# Pairing a minibinder with a strand of ribosomal protein L13

How do you grip a surface that offers an exposed backbone edge, aromatic rings and positive charge side by side? The edge calls for hydrogen bonds, the rings for nonpolar cover, and the lysines and arginines for partners that can compete with water. That is the problem posed by our target, 50S ribosomal protein L13 from the Parcubacteria group.

Here is the target: MIKHEINAENMSMGRVASQATHYLRGKHLPSFNPRILPQVEVTISNIDKIKFTGQKYAKKVFYHYSGYHGGLKTRKLSELWEKEPKEVVRYCVYRMLPKNKSRDKIIRHLKIN

And here is our starting minibinder, 75 residues long: GKEEEFQAVLREFVRRLNRLVRREGMGDLHVKIMVEWDPESGDLLELDIMPLGAESEELSRLIRRMKRRMEAIYQ

Backbone model:
Amino acid sequence: MIKHEINAENMSMGRVASQATHYLRGKHLPSFNPRILPQVEVTISNIDKIKFTGQKYAKKVFYHYSGYHGGLKTRKLSELWEKEPKEVVRYCVYRMLPKNKSRDKIIRHLKIN
Amino acid sequence: GKEEEFQAVLREFVRRLNRLVRREGMGDLHVKIMVEWDPESGDLLELDIMPLGAESEELSRLIRRMKRRMEAIYQ
């Protein structure tokens, strides 16, 4: 598993997500093969220092299902940034990943400190 | 209307997720659903479903089926 770290301090949310997606896809590697699940782990740190206004996302609705509780909670994305910033960063990375069968596996290689 | 249909499909999705979680012991499953509608037209602008904490082919098939049903409402 190849590991990369991204220090998000003073970066925009879009730049953080784009860089994380680039590494997670493994396109930076000479051994890149689009048919194989990339063996890349990315860790993002200092997300509290990200430059993020959230204005573009103010109208999004976020539902969260938990298998432990068996229920669904509803939040706006702007509210989520205040309370669960790690989940917002994960969402921003996820939406940039190619919409294929590997997407859900690739996102599991993202760690956020 | 379309909002009522969306909520009905969403409720069915939760019921099926609960059944899957019980059957497979996936209590650590989290599913994030992100939706945006155009406030003027009511059209569906974005729908993404992200599973975390657990994984299976049956879960993936359920997500794809439910997503297609939600999208079909706004055709």

Every verdict on binding comes from a predicted interface, so structures and outcomes alike are computed, not measured.

The binder's first strand pairs with the target strand running through Val61, Tyr63 and Tyr65. Its first helix covers those tyrosines, and its second strand faces the target's basic helices. A script chooses the swaps, always working on the best design so far, which we call the reference.

## p.Leu17Ala + p.Asn18Gly

For this pair, the computation gives far weaker binding to the target. In the reference, both binder residues lie against target Tyr65, and Asn18 hydrogen-bonds to that tyrosine and to the backbone of target Gly70. The variant cannot be placed reliably. Smaller side chains may uncover the ring, and glycine may loosen the helix.

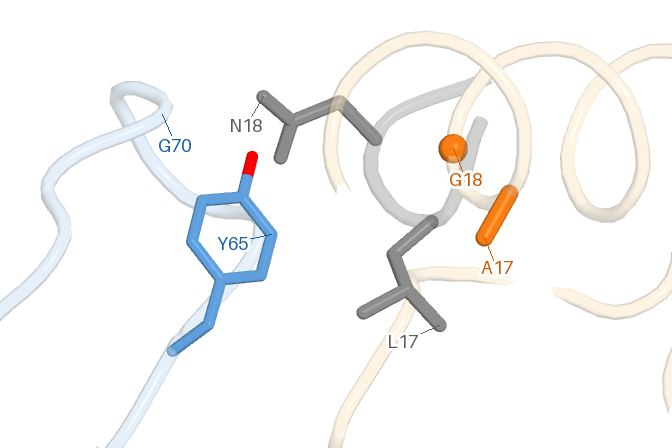
Swaps p.Leu17Ala + p.Asn18Gly near target Tyr65 and Gly70, with old side chains gray, new ones orange and target residues blue. Only one of the repeated predictions is pictured each time, with dashes for its possible hydrogen bonds; a bond that most other predictions lack is treated as absent in the text.

## p.Gly27Gln + p.Val31Tyr + p.Pro51His

Here the swaps sharply lower predicted binding. Binder Gly27 and Val31 normally make backbone bonds with target Tyr68 and Tyr65, respectively, while binder Pro51 touches target Asp104. No trustworthy complex emerges afterward. A tyrosine might crowd the paired strands, but any of these swaps could be responsible.

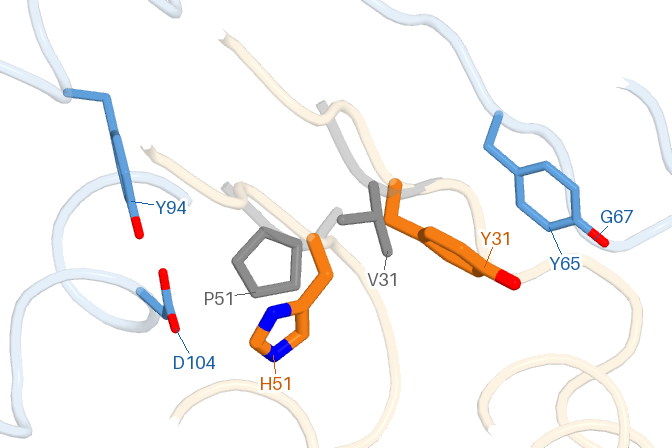
Swaps p.Val31Tyr + p.Pro51His with target Tyr65, Gly67, Tyr94 and Asp104.

## p.Leu29Ser + p.Glu55Gln

This variant's modelled binding falls far short of the reference. Both positions sit in binder loops, Leu29 bonding through its backbone to target Gly67, and Glu55 forming a salt bridge with target Arg108. We give up a nonpolar side chain and a charge, and without a dependable structure we cannot tell which matters more.

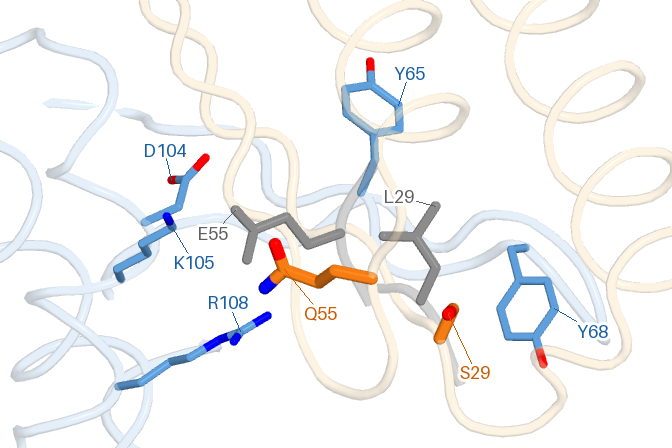
Swaps p.Leu29Ser + p.Glu55Gln with target Tyr65, Tyr68, Lys105 and Arg108.

## p.Leu10Phe + p.Ile33Leu + p.Leu52Ile

Expected affinity shows a steep decline from the reference. Beforehand, binder Leu10 and Ile33 meet target Tyr63 from helix and strand, and binder Leu52 rests against target Arg90. The variant's position is uncertain. Since every swap stays hydrophobic, shape probably matters at one or more of these sites.

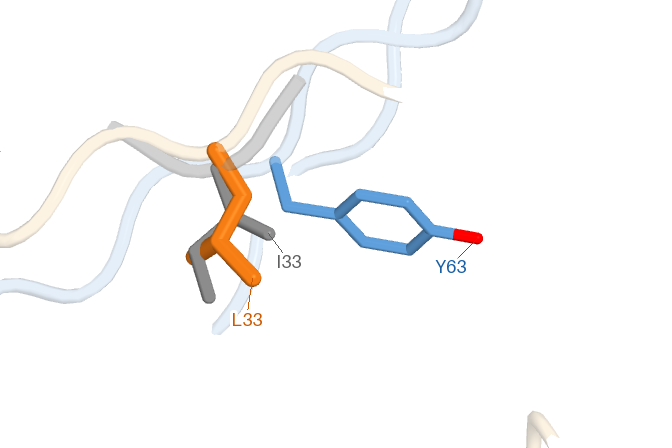
Swap p.Ile33Leu beside target Tyr63.

## p.Leu10Ile + p.Leu17Arg + p.Lys32Ile

The computed result is weaker binding. Binder Ile10 only grazes target Tyr63 and Leu72, which leucine covers. Binder Arg17 adds a hydrogen bond to target Tyr65, but its neighbour Asn18 loses some of its hold there. Binder Ile32 touches target Phe62 and Glu87 but gives up lysine's salt bridge to the latter. The losses apparently outweigh the gains.

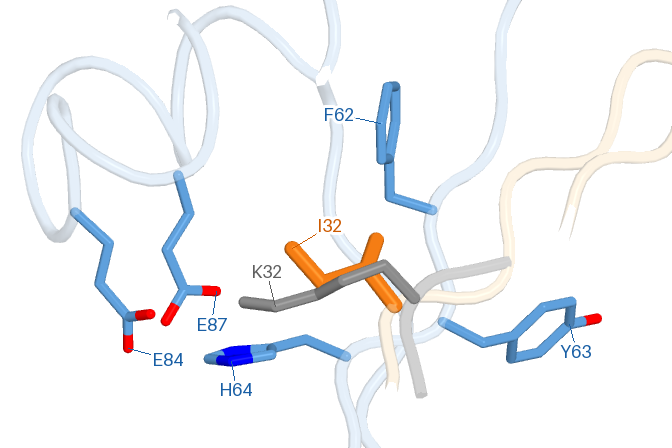
Swap p.Lys32Ile among target Phe62, His64, Glu84 and Glu87.

## p.Met26Gln + p.Val31Met + p.Ile33Val

Here predicted binding drops a long way. Binder Met26, in a loop, hardly reaches the target, whereas Val31 and Ile33 pair with target Tyr65 and Tyr63 and nestle against them. That makes the strand swaps the likelier culprits, though we have no credible new complex to check.

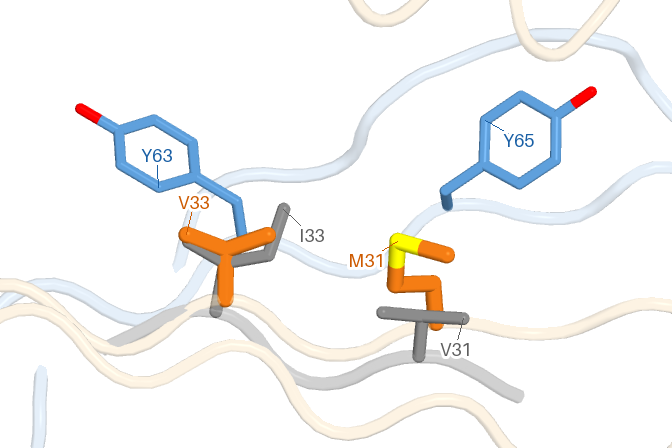
Swaps p.Val31Met + p.Ile33Val beside target Tyr63 and Tyr65.

## p.Asn18Glu + p.Glu55Asp

This variant outperforms the reference in predicted binding. Binder Glu18 stays against target Tyr65 and trades asparagine's hydrogen bonds for one to the backbone of target Gly71. Binder Asp55 keeps the salt bridge to target Arg108 and adds one to Lys105, while the backbone of binder Gly53 also reaches that arginine. The shorter acid may draw the loop closer, although neither swap is tested alone. Both go forward into the new reference.

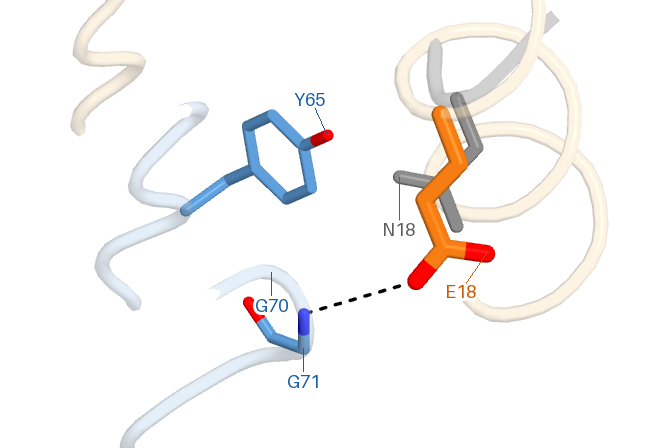
Swap p.Asn18Glu with target Tyr65, Gly70 and Gly71.

## p.Gln7Met + p.Lys32Glu + p.Gly53Val

The affinity prediction is a large decline. In the reference, binder Gln7 hydrogen-bonds to target Tyr63, binder Gly53 to target Arg108, and binder Lys32 bridges target Glu84 and Glu87. The variant finds no convincing fit. An acid facing those glutamates plausibly repels them, and valine may also restrict the loop.

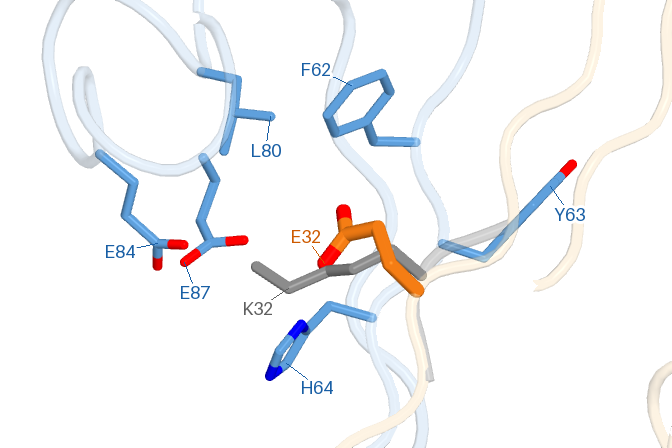
Swap p.Lys32Glu near target His64, Glu84 and Glu87.

## p.Val31Met + p.Leu52Phe

Computed binding is much weaker for this pair. Larger side chains replace binder Val31, against target Tyr65, and binder Leu52, against target Arg90, and the resulting arrangement is unresolved. Methionine at 31 again accompanies a large loss, which suggests a poor fit without isolating it.

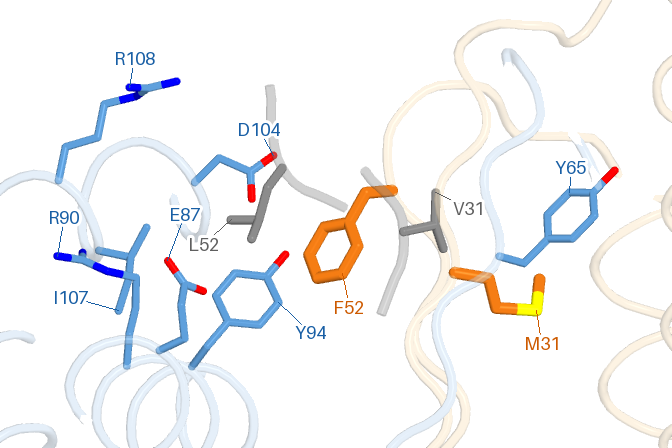
Swaps p.Val31Met + p.Leu52Phe with target Tyr65, Arg90 and nearby residues.

## p.Glu24Gln + p.Lys32Tyr + p.Pro51Trp

Here the swaps raise predicted binding. Binder Tyr32 exchanges lysine's salt bridges for hydrogen bonds to target His64 and Glu84, still lying against His64 and Glu87. On the binder's second strand, Trp51 keeps contact with target Asp104 and adds a backbone hydrogen bond to target Arg108. Binder position 24 has no lasting target contact either way, so the aromatics are the likelier contributors. All three swaps join the reference.

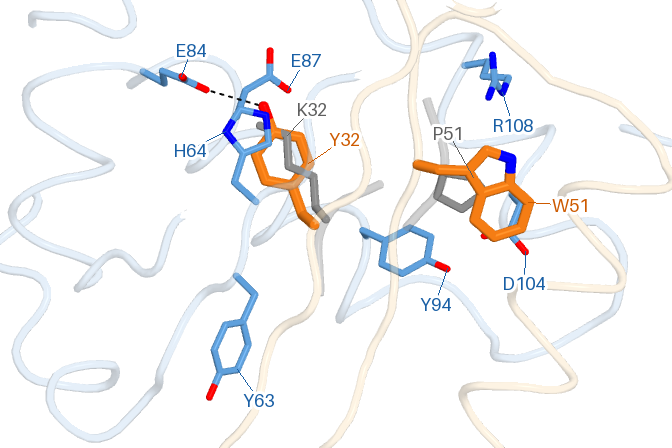
Swaps p.Lys32Tyr + p.Pro51Trp with target His64, Glu84, Glu87, Asp104 and Arg108.

## p.Leu29Phe + p.Glu36Lys + p.Glu46Met

In modelled binding, this variant badly underperforms the reference. Binder Phe29 gains contact with target Tyr65, but binder Val31 loses it. Now look at the charges. Binder Glu36 and Glu46 both form salt bridges with target Lys60, and Glu46 also engages target Arg95 and Tyr91. Those bonds disappear, and binder Lys36 puts like charge beside target Lys60, which probably accounts for much of the loss.

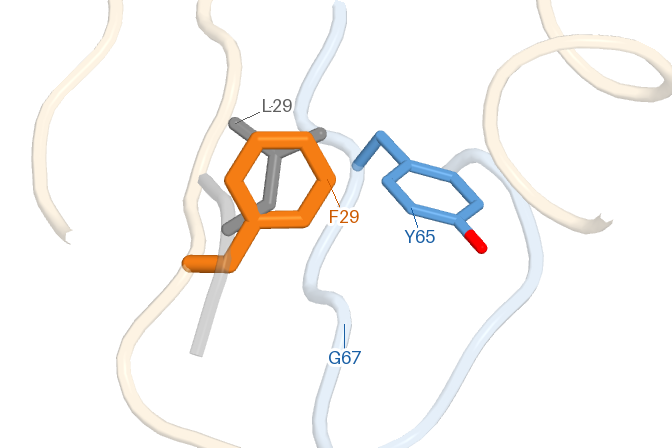
Swap p.Leu29Phe beside target Tyr65 and Gly67.

## p.Glu18Asn + p.Ala54Ser

Expected affinity shows no real departure from the reference, which we keep. Binder Asn18 recovers hydrogen bonds to target Tyr65 and Gly70 in place of the one to Gly71, while binder Ser54 loses alanine's backbone bond to target Arg108. Either polar residue seems workable at 18, unless the two swaps offset each other.

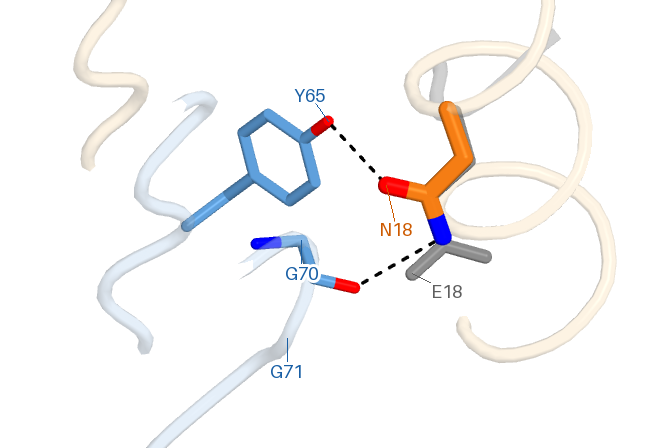
Swap p.Glu18Asn with target Tyr65, Gly70 and Gly71.

## p.Glu36Gln + p.Glu46Phe + p.Ala54Gly

The calculation gives far weaker binding. Binder Gln36 still hydrogen-bonds to target Lys60 and binder Phe46 touches it, but neither can form a salt bridge. Meanwhile, binder positions 51, 53 and 54 lose their backbone bonds to target Arg108. Missing charge and a floppier loop could both contribute.

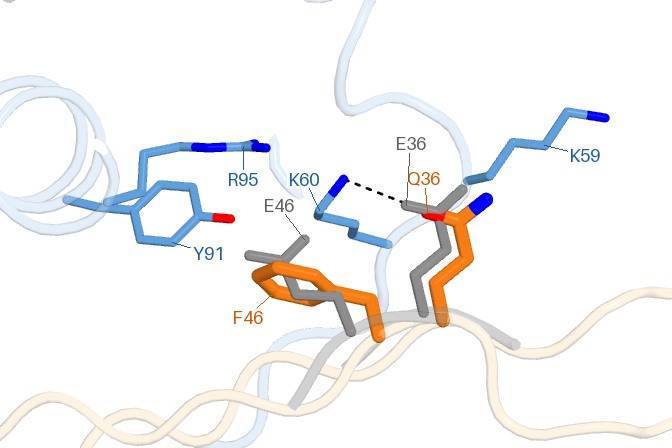
Swaps p.Glu36Gln + p.Glu46Phe among target Lys59, Lys60, Tyr91 and Arg95.

## p.Ile33Val + p.Glu36Asp

Here the pair lowers predicted binding. Each side chain is a carbon shorter, yet binder Val33 retains its contacts with target Tyr63, and binder Asp36 still bridges to target Lys60, losing only a touch on Lys59. The contacts do not explain much here.

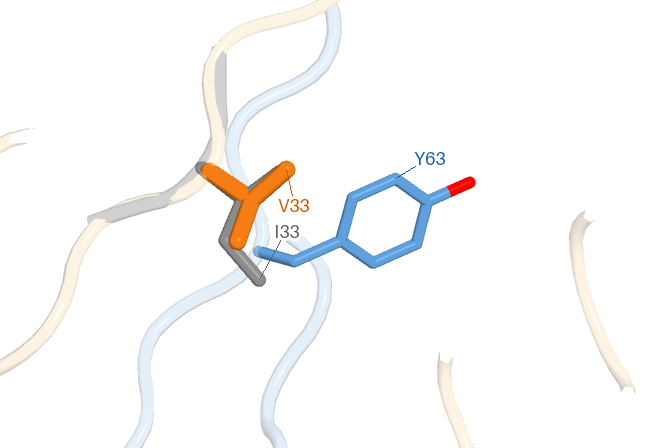
Swap p.Ile33Val beside target Tyr63.

## p.Val31Leu + p.Leu52Val + p.Asp55Ala

This variant's predicted binding roughly parallels the reference, so its swaps stay behind. Binder Leu31 keeps the backbone pairing with target Tyr65, while binder Leu29 takes over the side-chain contact. Binder Val52 still meets target Arg90. Binder Ala55 gives up the salt bridge to target Arg108, and binder Glu46 loses its bridge to target Arg95, so neither appears essential in this setting.

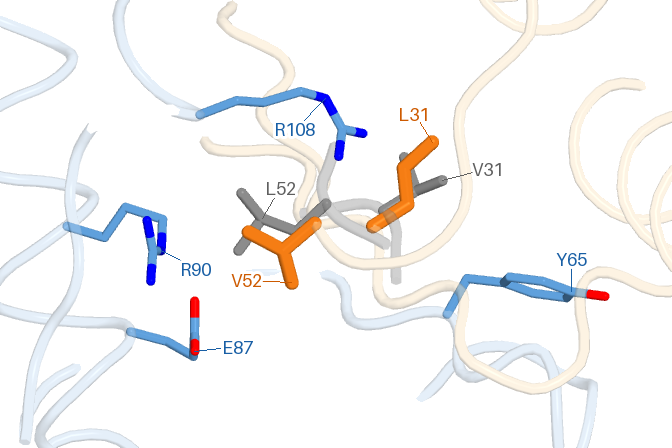
Swaps p.Val31Leu + p.Leu52Val with target Tyr65, Glu87, Arg90 and Arg108.

## p.Leu17Ile + p.Glu46Tyr

Modelled affinity declines steeply from the reference. Binder Ile17 still touches target Tyr65, though nearby Val21 on the binder helix slips off target Gly67. Binder Tyr46 leans on target Tyr91 but forfeits glutamate's hydrogen bond there and its salt bridges to target Lys60 and Arg95. A ring seems a poor substitute for that acid, although the helix swap may share the blame.

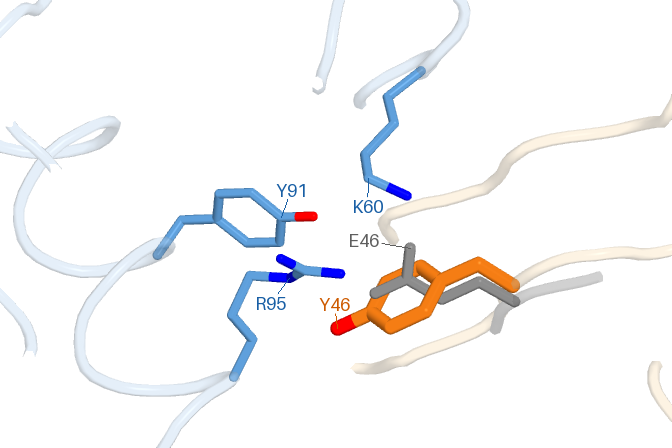
Swap p.Glu46Tyr among target Lys60, Tyr91 and Arg95.

## p.Asn18Glu + p.Glu24Gln + p.Lys32Tyr + p.Pro51Trp + p.Glu55Asp

These swaps make up our best design, predicted to bind far better than the start.

Its sequence is: GKEEEFQAVLREFVRRLERLVRRQGMGDLHVYIMVEWDPESGDLLELDIMWLGADSEELSRLIRRMKRRMEAIYQ

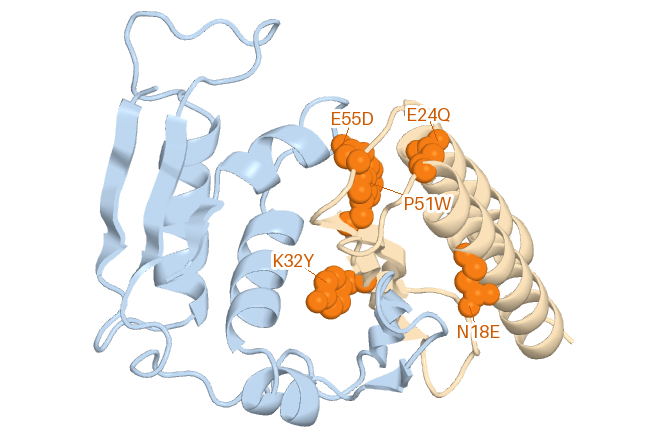
The whole final complex, with the target pale blue, the binder pale orange and side chains that differ from the start as orange spheres.

So what does this target want? The predictions favor a binder strand paired through positions 31, 33 and 35, with closely fitted aliphatic side chains around target Tyr63 and Tyr65. On the binder, that means Leu10, Leu17, Ile33 and Val31, where leucine also seems tolerated. Binder position 18 suits a hydrogen-bonding residue, either glutamate or asparagine.

Around that core, the predictions favor binder glutamates at 36 and 46 facing target Lys60. They also favor binder Tyr32 beside target His64 and Glu84, together with binder Trp51 against target Asp104. The following binder loop offers backbone bonds to target Arg108, with an aspartate at 55 that appears suitable but dispensable.

Because the swaps always come in groups, the warnings remain inferences. The predictions steer us away from removing the binder's acid at 46, reversing the starting charge at 32 or 36, putting methionine or tyrosine at 31, and stripping back the helix side chains that cover target Tyr65.